# Mutating a minibinder against an archaeal acylphosphatase

The target was an archaeal acylphosphatase, a small enzyme that hydrolyses acyl phosphates.

Target sequence: MKRVHIFISGIVQGVFFRSNIKEKANKLNLKGFVKNLPNGKVEAIFEGKEENINEILKFCKKGPSGANIKDVEIKEGKVNNEFNSFEVRY

The binder was a helical miniprotein of 91 residues.

Starting sequence: SKRRELLEKMLRFARNYLRTGKVTDILPESFFKEEYERYLDDEDRELYENYKIIQRDVKKMGGKLSPEKRKIYRKTMKEVRERLKKRLEED

In silico complex, binder last:
């Protein structure tokens, strides 16, 4: 089990990114959240199996059709079982 | 219904934006209140949130909106328009 906290920059808001991340996270049995930040970035936390976290990070680096990903900042941490589901936060 | 009213107004904006490229028929901030938002299911909320981001950025930037953002926002608004049509039919 692994935990990552990420920040995605570029043209990443207004492109259905959060809903695509939630859909992928649910398929990968990941918990956490994704939200848009006022500074234009997308913030997410993923908790789950390392292989599935690696897969969603690949998706985040590519982005959905229409997005322009400039950078993905990744901070690793220890699992604390903080989340019961994966949520889009507003 | 308040839900239908919001979705119809969003659809009108999406159509006008795609036709003209200009910010017309924008929703006033009063439509971003809990009074309208609490009737949205997850799918409607997704459309609403993407619409809101684009409307606000297009209004803020005006002529300064980059060509890249214009292309991306047009693509999103096409999807928003089509999903709104479908959601209103299901209502």
């Amino acid at each position: 089990m692994k935990r990552v906290h990420i920040f995605i920059s570029g043209i990443v808001q207004g492109v259905f990114f959060r809903s695509n991340i939630k859909e992928k996270a649910n398929k990968l049995n990941l918990k956490g959240f994704v939200k848009n930040l006022p500074n234009g970035k997308v913030e997410a936390i993923f908790e789950g199996k390392e292989e599935n976290i690696n897969e969603i990070l690949k998706f985040c680096k590519k982005g959905p059709s229409g997005a322009n990903i400039k950078d993905v900042e990744i901070k690793e941490g220890k699992v604390n079982n903080e989340f019961n589901s994966f949520e889009v936060r507003y | 219904s308040k839900r239908r009213e919001l979705l119809e107004k969003m659809l009108r904006f999406a159509r006008n934006y795609l036709r003209t490229g200009k910010v017309t028929d924008i929703l006033p901030e009063s439509f971003f209140k809990e009074e309208y938002e609490r009737y949205l299911d997850d799918e409607d909320r997704e459309l609403y949130e993407n619409y809101k981001i684009i409307q606000r950025d297009v209004k803020k930037m005006g002529g300064k909106l980059s060509p890249e953002k214009r292309k991306i926002y047009r693509k999103t608004m096409k999807e928003v328009r089509e999903r709104l049509k479908k959601r209103l039919e299901e209502d």

The site on the target consisted mostly of loops, which carried Ile11, Gln13, Gly14, Val15, Phe16, Ser65, Gly66, Asn68 and Tyr90. Helical Arg18, Ser19 and Lys22 and the strand residue Asn36 completed it. The binder faced this surface with its third and fourth helices.

All structures and binding outcomes described here were computed, and none was measured. Each round mutated the working design, meaning the best so far, and was compared with it. Mutations always refer to the binder.

## Round 1: Ile72Ala + Thr76Ser

Ile72Ala + Thr76Ser increased predicted affinity and became the working design. Both mutations shortened side chains on helix 4. Ile72 had rested against the target's Ile11 and Gly66, whereas alanine only grazed these and Val15. Ser76 kept threonine's hydrogen bond to the target's Gly14 backbone and its contact with Phe16. Less bulk may have let the helix settle against the loops, though neither mutation was tested alone.

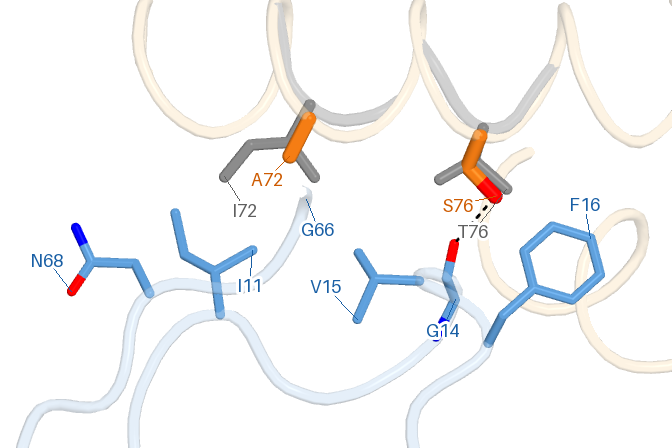
Ile72Ala and Thr76Ser near the target's Ile11, Gly14, Phe16 and Gly66, with old side chains gray, new ones orange and target residues blue. Here and below, any dashes link polar atoms that lie close in one sampled model; only those that persist from model to model count as bonds in the text.

## Round 2: Arg45Lys + Glu68Met

With Arg45Lys + Glu68Met, the design ranked about the same, and the pair was not kept. On helix 3, Lys45 retained little of arginine's contact with the target's Tyr90. On helix 4, Met68 still lay against the target's Ile11 and Asn68 but lacked glutamate's hydrogen bond to the latter. The binder's Asn50 also lost its hydrogen bonds to the target backbone, while its Lys75 gained contact with Gly66. These losses were apparently tolerable or offset.

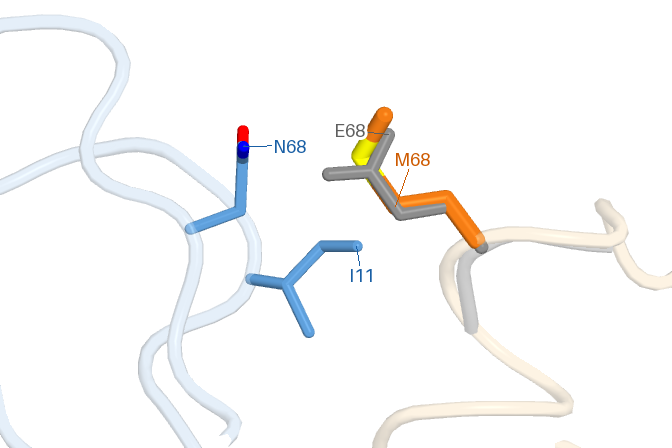
Glu68Met beside the target's Ile11 and Asn68.

## Round 3: Glu37Ser + Ile53Thr + Glu79Lys

Predicted affinity was essentially unchanged by Glu37Ser + Ile53Thr + Glu79Lys, so the working design stood. Position 37, on helix 2, made no lasting contact with the target. Thr53 on helix 3 covered the target's Gln13 and Gly14 as isoleucine had, and Lys79 on helix 4 met Phe16 as glutamate had. Both glutamate and lysine have methylene groups that can lie against a ring, which may explain the tolerated charge reversal.

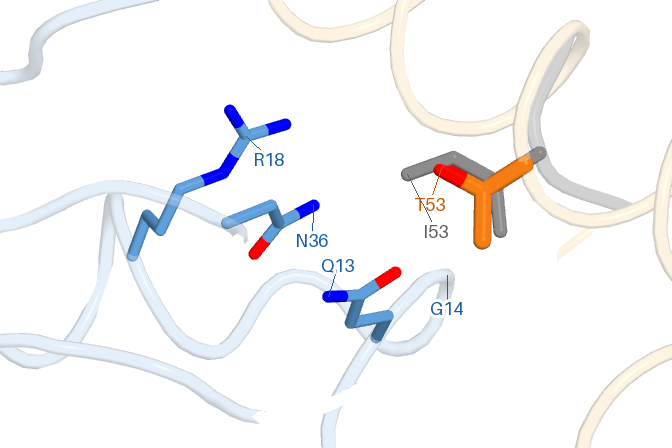
Ile53Thr with the target's Gln13, Gly14, Arg18 and Asn36.

## Round 4: Arg45Ile + Glu49Gln + Arg83Asp

The Arg45Ile + Glu49Gln + Arg83Asp variant was expected to be a much weaker binder and was dropped. Gln49 on helix 3 preserved contact with the target's Tyr90, but Ile45 lost it. On helix 4, Arg83 had lain against the target's Phe16, and the short aspartate no longer did. A new hydrogen bond from the binder's Asn50 to the Gly14 backbone did not compensate. Removing long arginines from aromatic neighbours was a plausible cause.

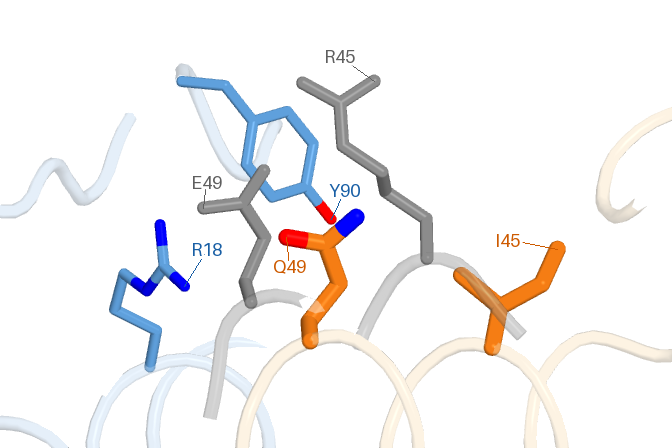
Arg45Ile and Glu49Gln near the target's Arg18 and Tyr90.

## Round 5: Lys69Glu

Lys69Glu ranked worse and was set aside. This helix 4 position touched the target's Ile11 with either side chain, so the contacts did not explain the result. The reversed charge or shorter hydrocarbon stem may have mattered.

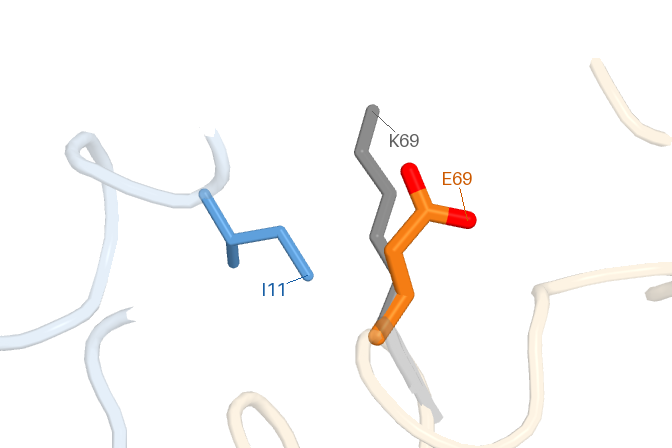
Lys69Glu beside the target's Ile11.

## Round 6: Leu47Ile

Leu47Ile was expected to help, and it entered the working design. Leu47 on helix 3 had pressed against the target's Phe16, while isoleucine only brushed the ring. Further along the helix, the binder's Ile54 gained contact with the target's Gly14. Moving the side chain's branch nearer the backbone may have let the helix sit more comfortably across the loop.

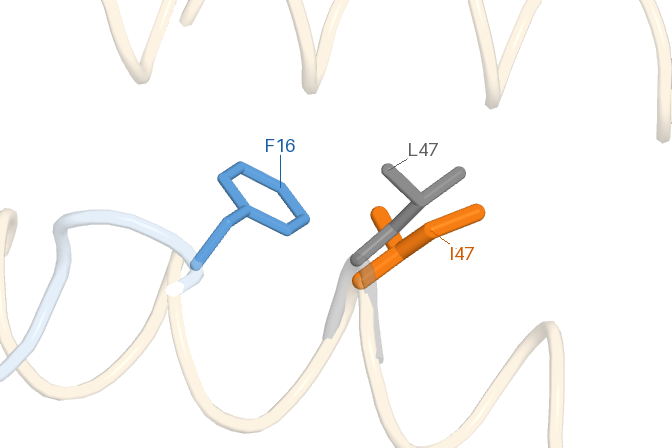
Leu47Ile beside the target's Phe16.

## Round 7: Lys69Glu

Applied to the design now carrying Ile47, Lys69Glu decreased predicted affinity and was again discarded. Glutamate still reached the target's Ile11, but the binder's Ser76 lost contact with Phe16. The same outcome in a second background supported a preference for lysine over glutamate here.

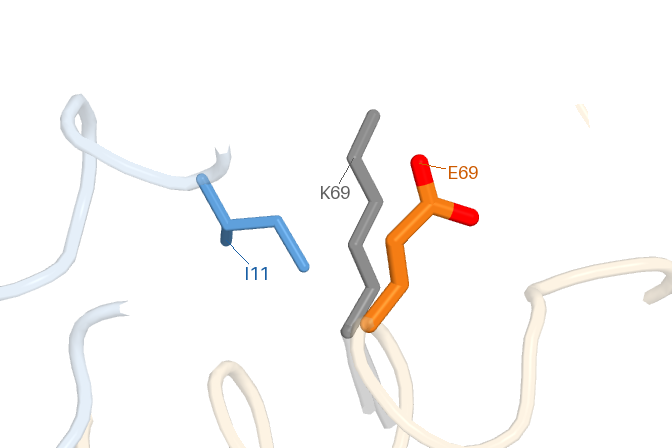
Lys69Glu with the target's Ile11.

## Round 8: Lys69Glu + Glu79Lys + Arg83Ile

Together, Lys69Glu + Glu79Lys + Arg83Ile were expected to hurt, and none was retained. Position 69 still met the target's Ile11, and positions 79 and 83 still met Phe16. However, the binder's Asn50 lost both its contact with Phe16 and its hydrogen bonds to the Val15 and Phe16 backbone. Gains elsewhere on helix 3 were not enough: Asp42 formed a salt bridge with the target's Lys22, Glu46 bonded to the Ser19 backbone, and Ile47 closed on Phe16.

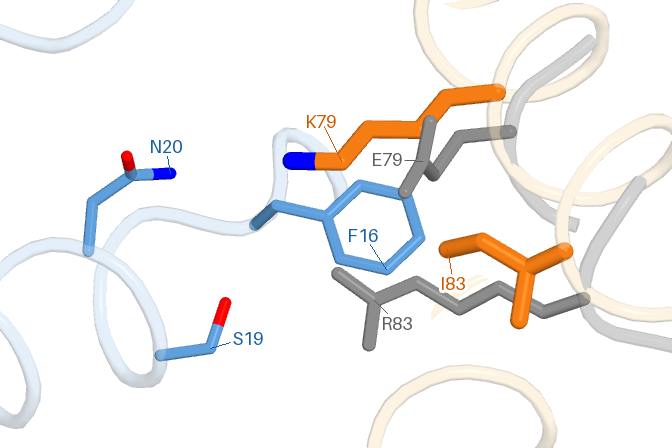
Glu79Lys and Arg83Ile near the target's Phe16, Ser19 and Asn20.

## Round 9: Arg83Ile

On its own, Arg83Ile ranked far worse and was rejected. Isoleucine contacted the target's Phe16, and the binder's Ile47 moved onto the ring, but Asn50 suffered the same losses as in round 8. Arginine's long, flat-ended side chain probably accommodated Phe16 in a way that neither isoleucine nor aspartate could. Why the penalty was milder in the preceding combination remained uncertain.

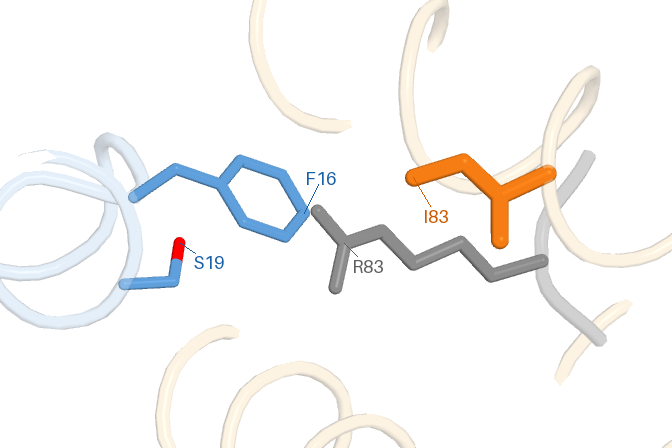
Arg83Ile near the target's Phe16 and Ser19.

## Round 10: Asp42Glu + Ile53Val + Asp57Val

Asp42Glu + Ile53Val + Asp57Val, all on helix 3, gave what was expected to be a stronger binder, and this became the working design. Asp42 had only skimmed the target's Tyr90, whereas the longer glutamate formed a salt bridge with Lys22. Val53 maintained contact with the target's Gln13 and Gly14, position 57 had no lasting contact either way, and the binder's Ser76 slipped off Phe16. The salt bridge was an attractive explanation, but its effect was not isolated.

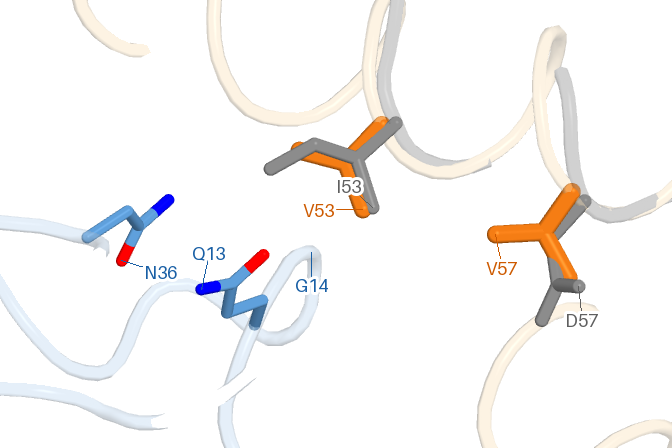
Ile53Val and Asp57Val near the target's Gln13, Gly14 and Asn36.

## Round 11: Asp25Pro + Glu49Asp + Glu79Lys

After Asp25Pro + Glu49Asp + Glu79Lys, predicted affinity decreased, and the variant was dropped. Asp49 stayed against the target's Tyr90 and added a salt bridge to Arg18, while Lys79 remained on Phe16. Position 25, in a binder loop, had no lasting target contact. Nothing in the contacts accounted for the decline, although proline may have strained the loop, and aspartate suits helices less well than glutamate.

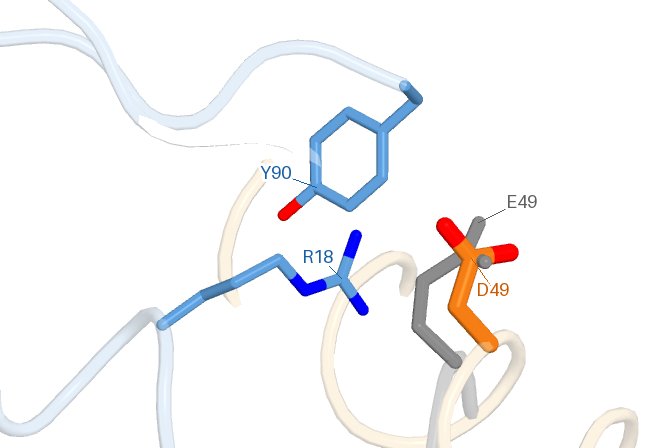
Glu49Asp with the target's Arg18 and Tyr90.

## Round 12: Arg87Lys

Arg87Lys ranked worse and was not adopted. Both residues were positively charged, and neither made lasting contact with the target from this position late in helix 4. The interface offered no explanation.

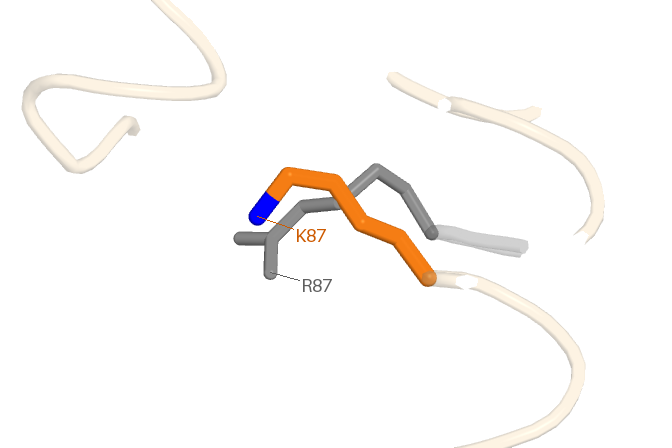
Arg87Lys, with no target residue close enough to be drawn.

## Round 13: Ala72Met + Lys75Leu + Ser76Asp

The helix 4 combination Ala72Met + Lys75Leu + Ser76Asp was expected to hurt badly and was abandoned. The complex could not be modelled reliably, so its new contacts were unknown. Previously, Ala72 had sat lightly by the target's Ile11 and Gly66, Lys75 had hydrogen-bonded to Ser65, and Ser76 to the Gly14 backbone. The mutations added bulk and removed hydrogen-bond donors along this stretch, either of which could have disrupted the fit.

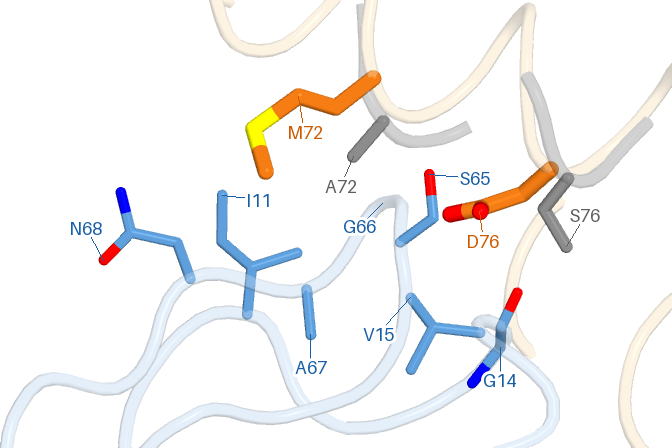
Ala72Met and Ser76Asp near the target's Ile11, Gly14, Ser65 and Gly66.

## Round 14: Glu46Arg + Glu49Tyr + Lys69Arg

Glu46Arg + Glu49Tyr + Lys69Arg sharply decreased predicted affinity, and the working design stayed as it was. Glu46 on helix 3 had lain against the target's Phe16 and hydrogen-bonded to Ser19. Arginine gave up these contacts, met Tyr90 instead, and brought positive charge close to the target's Lys22. Tyr49 and Arg69 kept their respective partners, Tyr90 and Ile11, but the binder's Arg45 lost Tyr90. Repulsion and the missing hydrogen bond were likely contributors.

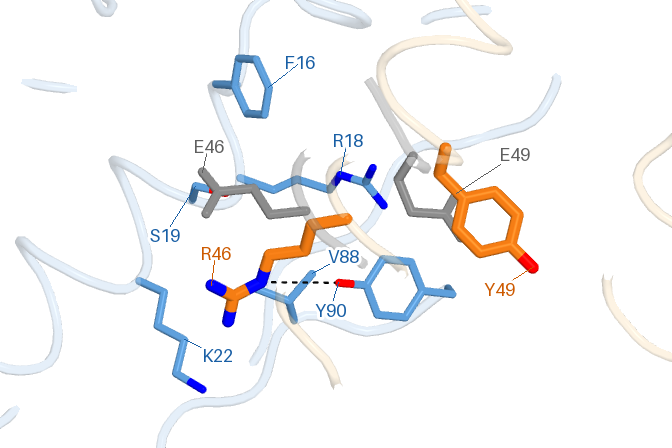
Glu46Arg and Glu49Tyr near the target's Phe16, Ser19, Lys22 and Tyr90.

## Round 15: Ser76Asp

With Ser76Asp alone, the design was expected to be a far weaker binder and was discarded. No dependable arrangement of the complex emerged. Serine's hydroxyl had bonded to the target's Gly14 backbone, and a larger, charged carboxylate was probably hard to accommodate so close to the loop. This mutation could have sufficed to cause the decline in round 13.

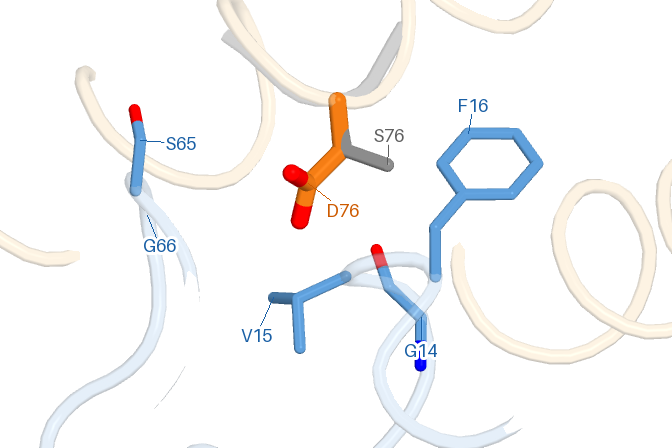
Ser76Asp near the target's Gly14, Val15 and Phe16.

## Round 16: Glu46Ile + Glu68Ile + Ser76Gln

The design bearing Glu46Ile + Glu68Ile + Ser76Gln ranked much worse and was not kept. Ile46 still touched the target's Phe16 and Ser19 but could not supply glutamate's hydrogen bond. Ile68 lost contact with the target's Ile11 and Asn68. Gln76 left Gly14, lying against Val15 and bonding to the Ser65 backbone, while the binder's Lys75 no longer rested on Ser65. The new bond apparently did not make up for these losses.

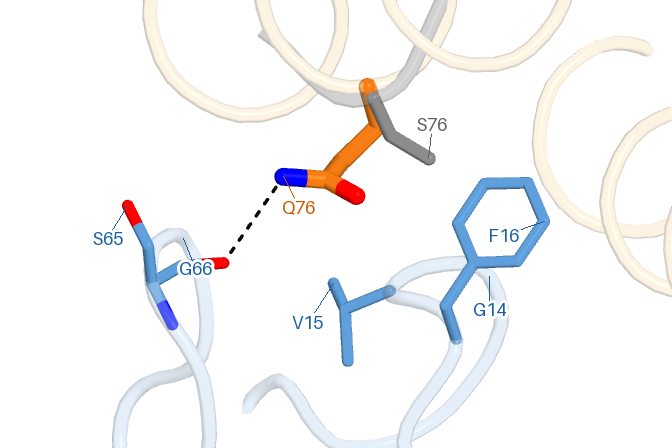
Ser76Gln near the target's Gly14, Val15 and Ser65.

## Round 17: Glu46Pro + Ser76Tyr

Glu46Pro + Ser76Tyr brought a steep decrease in predicted affinity and was rejected. The binder could not be placed with confidence. Proline removed the carboxylate that had bonded to the target's Ser19 and could have distorted helix 3. Tyrosine was probably too large for serine's place beside the target's Gly14.

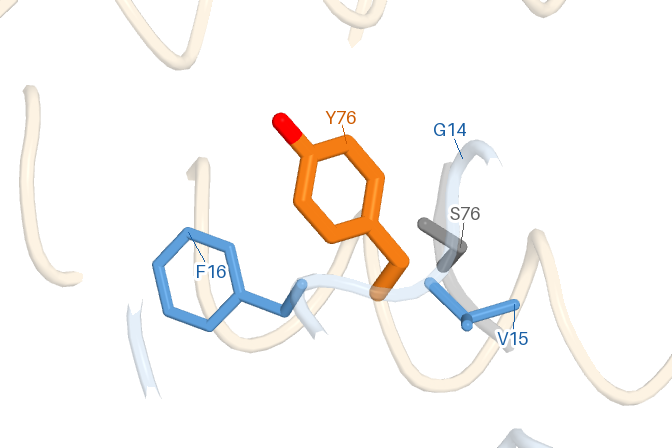
Ser76Tyr near the target's Gly14, Val15 and Phe16.

## Round 18: Ala72Val

Ala72Val was expected to hurt, so alanine stayed. Valine made fuller contact with the target's Ile11 and Gly66, much as the original isoleucine had. In agreement with round 1, this suggested that a branched side chain crowded the loops or suited helix 4 less well than alanine.

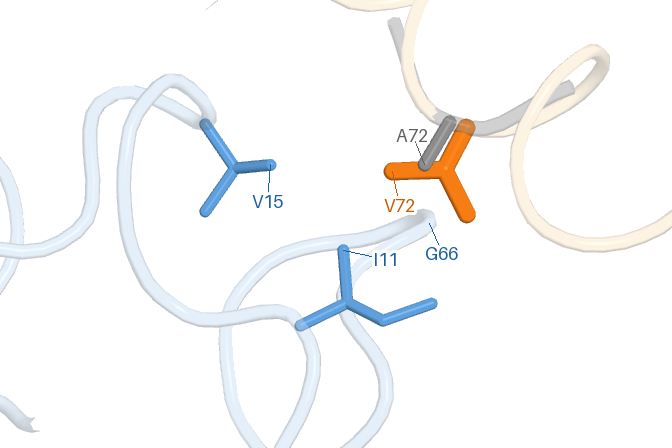
Ala72Val near the target's Ile11, Val15 and Gly66.

## Round 19: Arg45Ile + Ile47Val + Ser76Ile

Arg45Ile + Ile47Val + Ser76Ile ranked far worse and was dropped, with no trustworthy model of the complex. The mutations shortened the side chains beside the target's Tyr90 and Phe16, and replaced the hydroxyl that had bonded to Gly14 with a bulky hydrocarbon. Earlier results made position 76 a likely cause, though Arg45Ile had also been part of the decline in round 4.

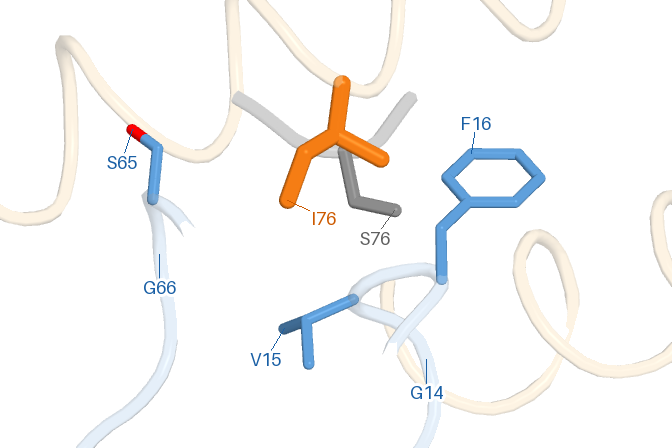
Ser76Ile near the target's Gly14, Val15 and Phe16.

## The final design

The best design came from round 10 and carried Asp42Glu + Leu47Ile + Ile53Val + Asp57Val + Ile72Ala + Thr76Ser. It ranked far better than the starting design, and its interface was predicted with confidence.

Final sequence: SKRRELLEKMLRFARNYLRTGKVTDILPESFFKEEYERYLDEEDREIYENYKVIQRVVKKMGGKLSPEKRKAYRKSMKEVRERLKKRLEED

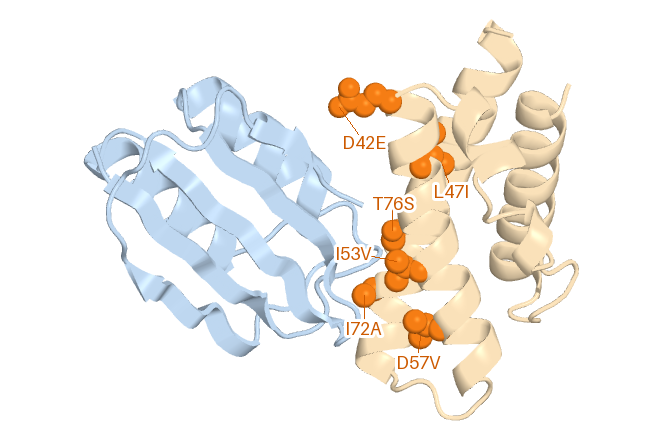
The final complex, with the target pale blue, the binder pale orange and side chains that differ from the start shown as orange spheres.

## What this target wants from a binder

The predictions favored a close fit around the target's Gly14, Val15 and Phe16. On binder helix 4, that meant a small hydroxyl side chain at 76 to bond with the Gly14 backbone, alanine at 72, and arginine at 83 beside Phe16, which Glu79 and Val80 also touched. On helix 3, isoleucine was preferred to leucine at 47, Asn50 offered its amide to the loop backbone, and Val53 and Ile54 covered Gly14.

Around this centre, the favored design placed acidic Glu42 and Glu46 toward the target's Lys22 and Ser19, and long Arg45 and Glu49 against Tyr90. On the other side, the binder's Glu68 and Lys69 lay against Ile11, and Lys75 bonded to Ser65. Several of these residues changed only in combinations, so their individual importance was less certain.

The predictions argued against bulky or acidic residues at 76, valine at 72, glutamate at 69, shorter replacements for Arg83 and, more tentatively, positive charge near the target's Lys22. Extra contact alone did not reliably raise predicted affinity, and at positions 47 and 72 the lighter touch ranked better.